Client: The target is the membrane-bound lysozyme inhibitor of c-type lysozyme from Cognatishimia.

Target sequence: MRTSSYVTFGLCAALALTAMSGCSRLKKDDGLRFDGERMRISAKRIDKDDRTFFTVTAGPVSRSLEGAKGAAHYGGTEYCIENFGTSTIKWDVDPLSEEAATQVNRDSLILKGQCRP

Starting minibinder: SEIRKKMREFHERFLRVLGSRDPEAAIELLEDMHKYMLEVLSPEQKKEFEREAEELAKELIERLKKRERMTKEEIKALSKYKEIVDKHFQEALQ

In silico complex, binder last:
Amino acid sequence: MRTSSYVTFGLCAALALTAMSGCSRLKKDDGLRFDGERMRISAKRIDKDDRTFFTVTAGPVSRSLEGAKGAAHYGGTEYCIENFGTSTIKWDVDPLSEEAATQVNRDSLILKGQCRP
Amino acid sequence: SEIRKKMREFHERFLRVLGSRDPEAAIELLEDMHKYMLEVLSPEQKKEFEREAEELAKELIERLKKRERMTKEEIKALSKYKEIVDKHFQEALQ
């Protein structure tokens, strides 16, 4: 399994390497906790022609809704900083609002926003 | 440029505050951002920045001194202040 000569990624069979076989973004956030819980966070563009529009997904909500809200806020902000060098966002639904609870689907909080560079 | 490097530093520190909710880190960030903006803005831009941002920063710092963990309202206030900073950074880069 260690024909790692070029597939150093073949090392993904080991337990530590299993963590690398997932999206590296999830692994990178190991130390972050939101309301005391670790959260999966993923952000991506919605529109092929205008990358300022994004969606962020955070969960599991069942561990903490407040944690998922904080995680979504973090994830959208990170997306806009990395892609546009700005932390200014126009959210469709404010992640830190009570209304954010209405945006849960299948144990994930799913929010949309626009980076405002 | 030096301004762009500072923008990146402040962005990174802002993200860490969003994650940690640490009031001491937020105070330090607020003070550093405010000081830097006053150093790099022109006299006219400085007046505009102060008019928009000074009271918000003062009030937020005073609240944060009393906190063990930032509230959602304080995160929103910090975010509002950061938006003002980002706007004036854009002006300084032009």

Consultant: Every structure and outcome here is computed, and none is measured.

Client: Would M7E+D86Y in the binder be a gain or a loss for binding?

Consultant: A large predicted loss. Binder D86, on helix 4, hydrogen-bonds to target loop residue S87, including its backbone, while M7, on helix 1, only grazes target G85. The mutant has no reliable placement on the target. A bulky tyrosine plausibly disrupts those hydrogen bonds, but the replacements cannot be judged separately.

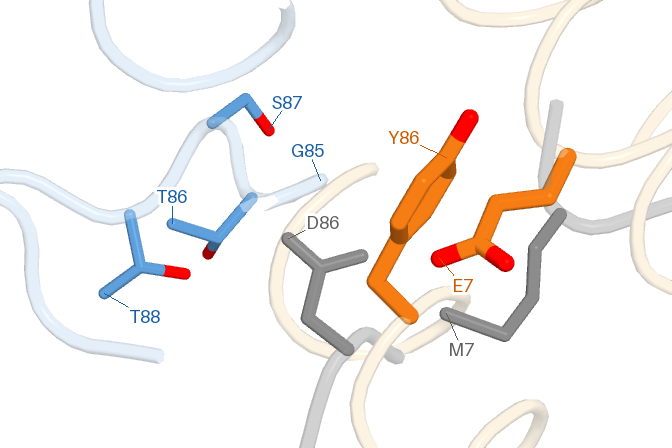
M7E+D86Y beside target G85, T86, S87 and T88, with old side chains gray, new ones orange and target residues blue. Throughout, dashed lines are the polar contacts of just the one model drawn; the description keeps to bonds found in a majority of the models.

Client: In which direction does K72E shift affinity?

Consultant: Neither; predicted affinity is about the same, so the starting design remains the incumbent. Binder K72, on helix 4, forms a salt bridge with target E66 and rests on target L96, but lies near the target's positive K69. Glutamate only brushes E66 and L96. Losing an attraction may be offset by relieving a repulsion.

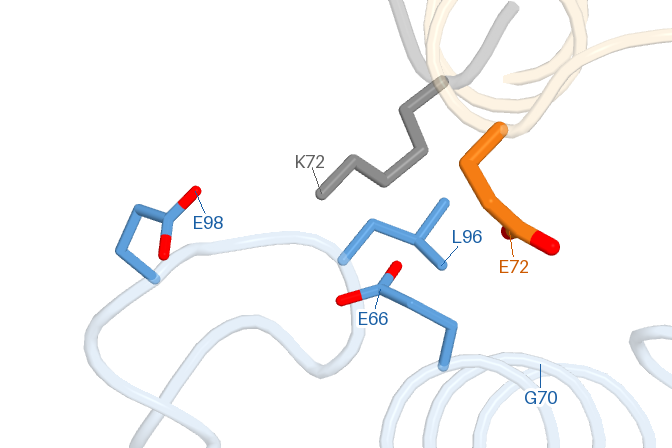
K72E with target E66, G70, L96 and E98.

Client: Which binds more tightly, F14W+L18Y or the incumbent?

Consultant: The incumbent, by a wide predicted margin. On binder helix 1, F14 lies against target T77 and S87, and L18 against target H73 and T77. With both enlarged, no convincing complex emerges. There may be too little room against the target helix for the bigger rings.

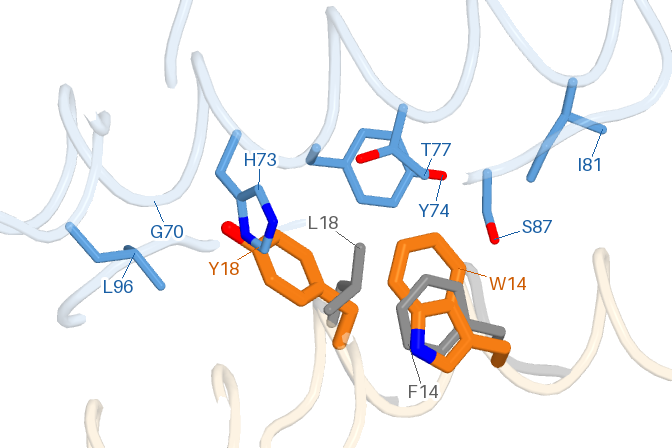
F14W+L18Y overlaid on the earlier pose, with target H73, Y74, T77 and S87.

Client: Is F14M a gain or a loss?

Consultant: A predicted loss. The binder's phenylalanine covers target T77 and S87, whereas methionine keeps no lasting contact. A flexible chain probably fills this spot less well than a flat, rigid ring.

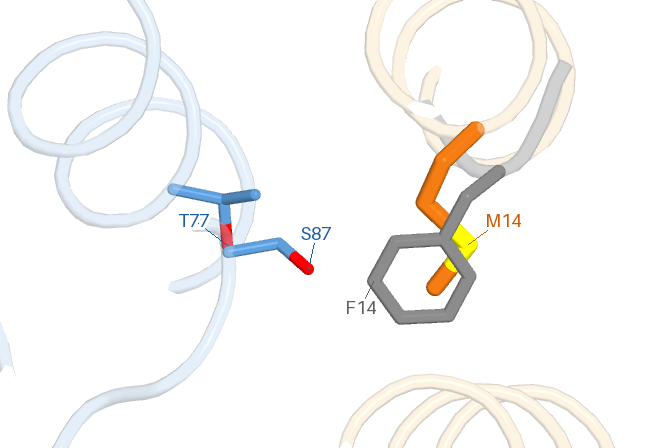
F14M with target T77 and S87.

Client: Which way does L18T+K76N move affinity?

Consultant: Sharply downward, the prediction says. Binder L18 meets target H73 and T77, while K76, on helix 4, makes a salt bridge with target D94 and leans on target L96. The mutant finds no dependable binding position. Shortening both side chains may remove support from both helices, though either replacement could dominate.

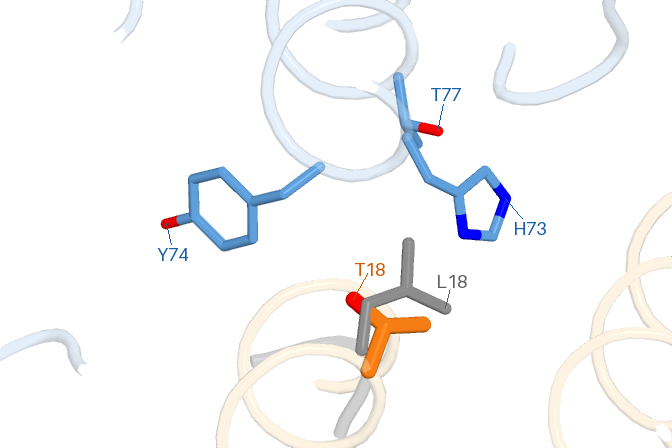
L18T overlaid on the earlier pose, with target H73, Y74 and T77.

Client: Between E83Y and the incumbent, which holds the target better?

Consultant: The incumbent is predicted to bind far better. Binder E83, on helix 4, sits against target T88. Tyrosine touches the same residue, but the binder shifts position, which suggests the ring is hard to accommodate in the original arrangement.

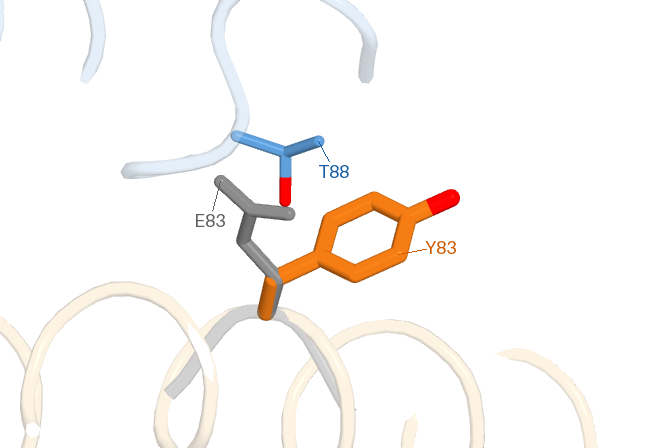
E83Y beside target T88, with the old binder overlaid on the new pose.

Client: Would E83Q help or hurt binding?

Consultant: It is predicted to hurt, though less than tyrosine. Glutamine is close to glutamate in size and keeps the contact with target T88, so the contacts do not explain the drop. Both replacements remove a negative charge, which may matter here.

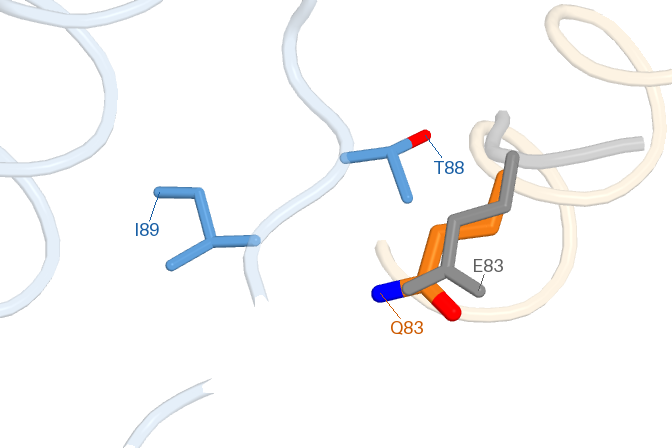
E83Q with target T88 and I89.

Client: Where does M7I take affinity?

Consultant: In neither direction; expected affinity holds about level, and M7 stays. Methionine's faint touch on target G85 gives way to no stable contact, and binder L15 loses its packing against target I81. Position 7 seems to contribute little directly.

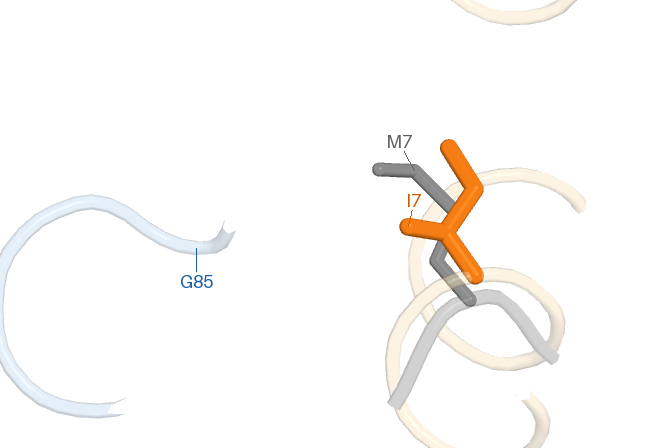
M7I with target G85.

Client: Which is the tighter binder, G19A or the incumbent?

Consultant: G19A, by prediction, and it becomes the incumbent. Glycine, on binder helix 1, only skims target R33, F34 and Y74. Alanine's methyl group settles against the aromatic F34 and Y74, probably filling a small hydrophobic gap. Alanine also generally favors a helix more than glycine does.

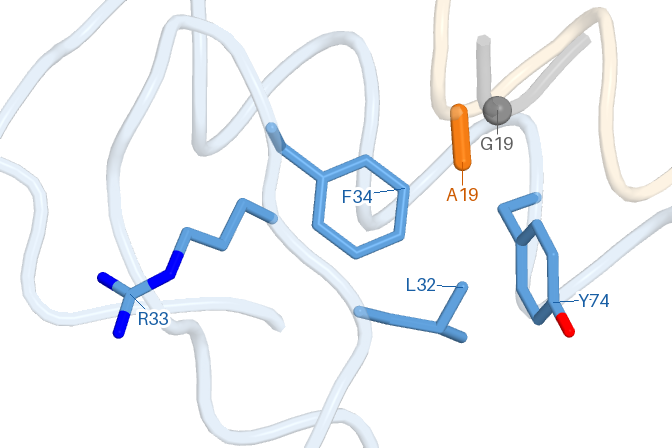
G19A with target L32, R33, F34 and Y74.

Client: On that background, is H11E+L18H a gain or a loss?

Consultant: A heavy predicted loss. On the incumbent's helix 1, H11 contacts target I81, and L18 nestles against target H73, Y74 and T77. The mutant cannot be placed with confidence. Charged or polar groups are costly to bury, so they may suit these packing sites poorly.

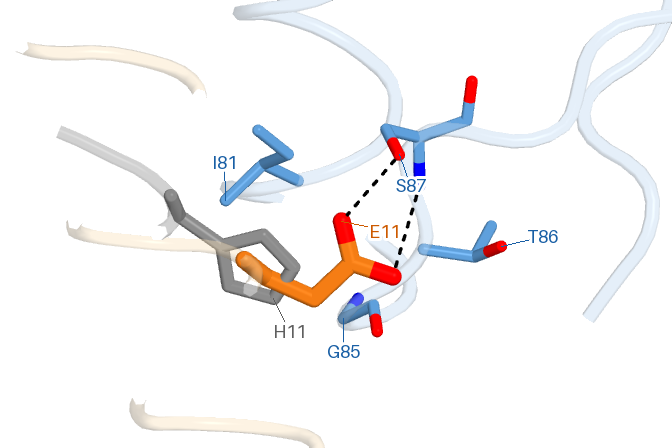
H11E with target I81, G85, T86 and S87.

Client: Does A19E send affinity up or down?

Consultant: Steeply down, as modelled. Binder A19 fits against target F34 and Y74, and with glutamate there is no well-defined complex. A longer, charged side chain would likely have to shed water beside those rings with little compensation.

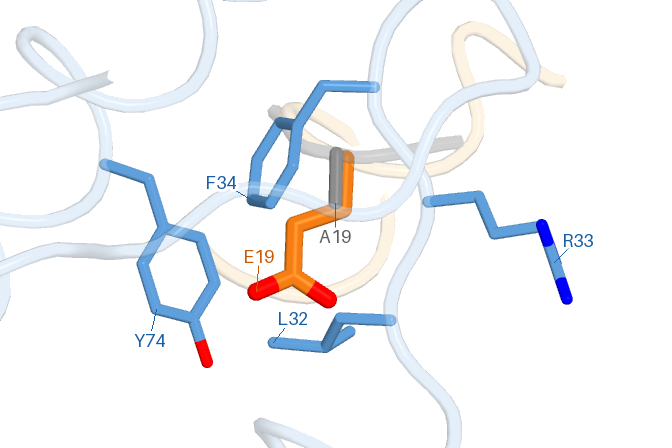
A19E overlaid on the earlier pose, with target L32, R33, F34 and Y74.

Client: How does K82Y+D86N compare with the incumbent?

Consultant: The incumbent is expected to bind much more tightly. Its K82 and D86, both on helix 4, hydrogen-bond to target S87. In the mutant, Y82 merely grazes target I81 and S87, and N86 hardly reaches target G85. Binder K72 also loses a salt bridge to target E98, and binder I75 comes off target L96. Losing the hold on the loop may loosen the helix more widely.

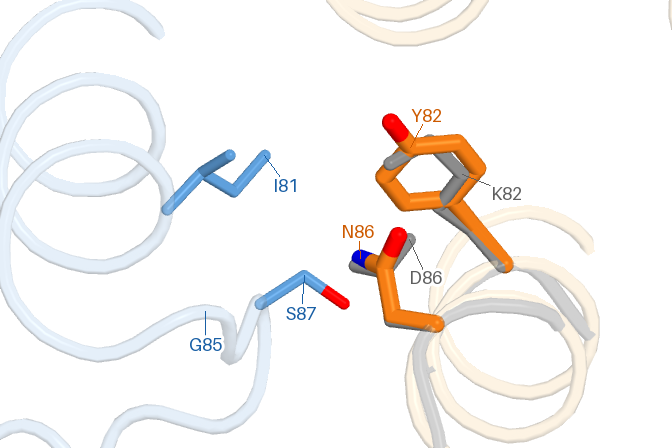
K82Y+D86N beside target I81, G85 and S87, with the old binder overlaid on the new pose.

Client: Would L18F+R69M be a gain or a loss?

Consultant: A large predicted loss. Binder L18 lies against target H73, Y74 and T77, while R69, in a binder loop, scarcely reaches target D35. The mutant has no trustworthy placement. Crowding by phenylalanine is plausible, but an effect of R69M cannot be excluded.

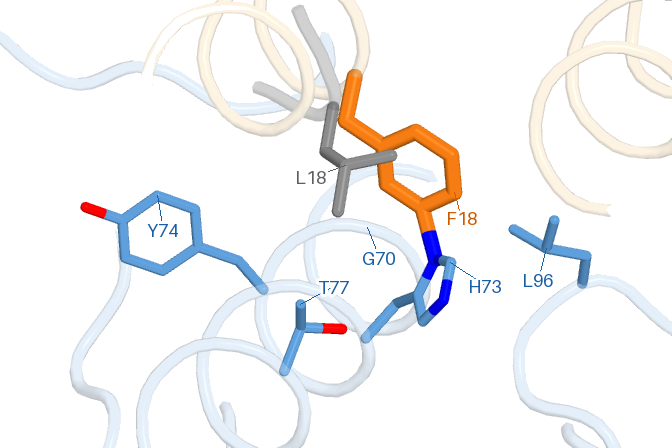
L18F with target H73, Y74 and T77.

Client: What direction does affinity take with K82D?

Consultant: Upward, by prediction, and K82D joins G19A in the incumbent. Aspartate hydrogen-bonds to target S87, as lysine does. The difference appears one helical turn away, where binder D86 gains hydrogen bonds to target T86 and T88. The shorter side chain may let the helix sit more favorably against this hydroxyl-rich loop.

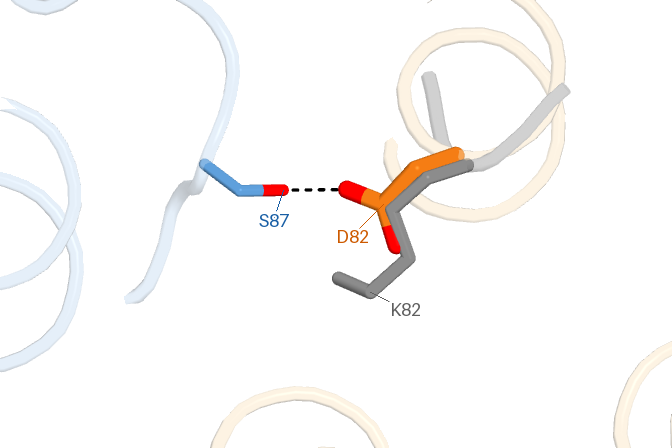
K82D with target S87.

Client: Which binds more tightly, F14H or the incumbent?

Consultant: Neither; computed affinity is similar, and F14 stays. Phenylalanine presses on target T77 and S87, while histidine only brushes S87, and binder K72 loses its salt bridge to target E98. The contacts do not explain this tolerance. Histidine does keep a flat ring, which methionine lacks.

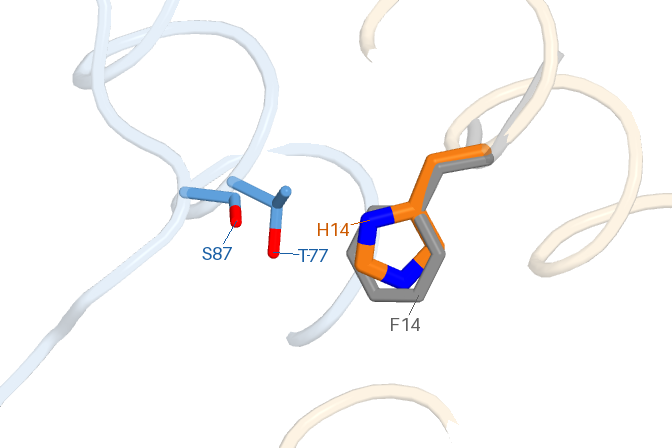
F14H with target T77 and S87.

Client: Is A19V+D86E a gain or a loss?

Consultant: Neither; predicted binding is about equal, so the incumbent stands. Binder V19 adds target L32 to alanine's contacts with target F34 and Y74. Binder E86 keeps aspartate's hydrogen bonds to target T86 and T88 and adds bonds to target S87, including its backbone. Extra contacts may carry costs, since valine favors helices less and glutamate is more flexible, or the replacements may offset each other.

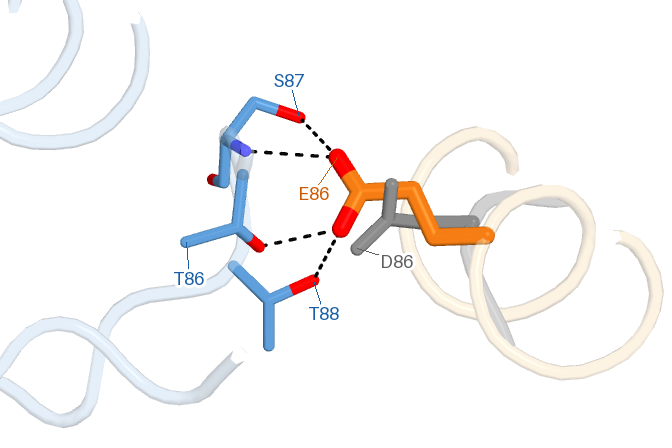
D86E beside target T86, S87 and T88, with the old binder overlaid on the new pose.

Client: Which way does K76Q+S79T shift affinity?

Consultant: Predicted affinity rises, and both replacements are kept. On binder helix 4, Q76 gives up lysine's salt bridge with target D94 but still rests on target L96. Binder T79, like serine, only skims target H73. These contacts offer no clear reason for the improvement, and neither replacement can take the credit alone.

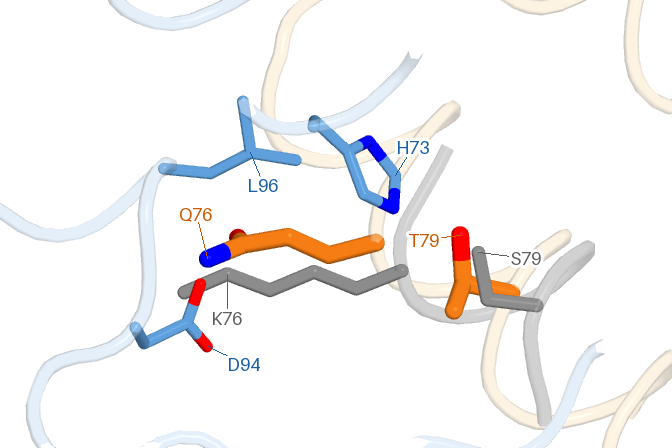
K76Q+S79T with target H73, D94 and L96.

Client: Which design is best overall?

Consultant: G19A+K76Q+S79T+K82D, which is predicted to bind far better than the start and has a confidently modelled interface.

Its sequence: SEIRKKMREFHERFLRVLASRDPEAAIELLEDMHKYMLEVLSPEQKKEFEREAEELAKELIERLKKRERMTKEEIQALTKYDEIVDKHFQEALQ

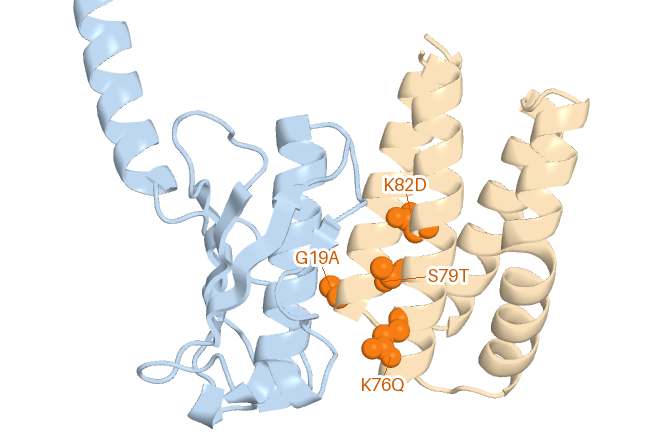
The final complex, with the target pale blue, the binder pale orange and the side chains of G19A+K76Q+S79T+K82D as orange spheres.

Client: What does this target want from a binder?

Consultant: The predictions favor snug, mostly hydrophobic packing from binder helix 1 along the target helix spanning H73 to I81. Binder H11, F14, L15 and L18 supply it. Position 14 seems to prefer a modest ring, as histidine is tolerated and methionine is worse. Leucine is the safest choice at 18: every mutant altering it fares far worse, although each carries another replacement too. At 19, facing target F34 and Y74, the predictions favor a small nonpolar side chain such as alanine and strongly disfavor glutamate.

On binder helix 4, they favor acidic side chains at 82, 83 and 86 facing the target's T86, S87 and T88, with binder Q90 bonding to the backbone of target G85. They argue against tyrosine or glutamine at 83 and, less directly, against tyrosine or asparagine at 86. Binder K72, I75 and Q76 gather on target L96, while the salt bridges from positions 72 and 76 appear dispensable.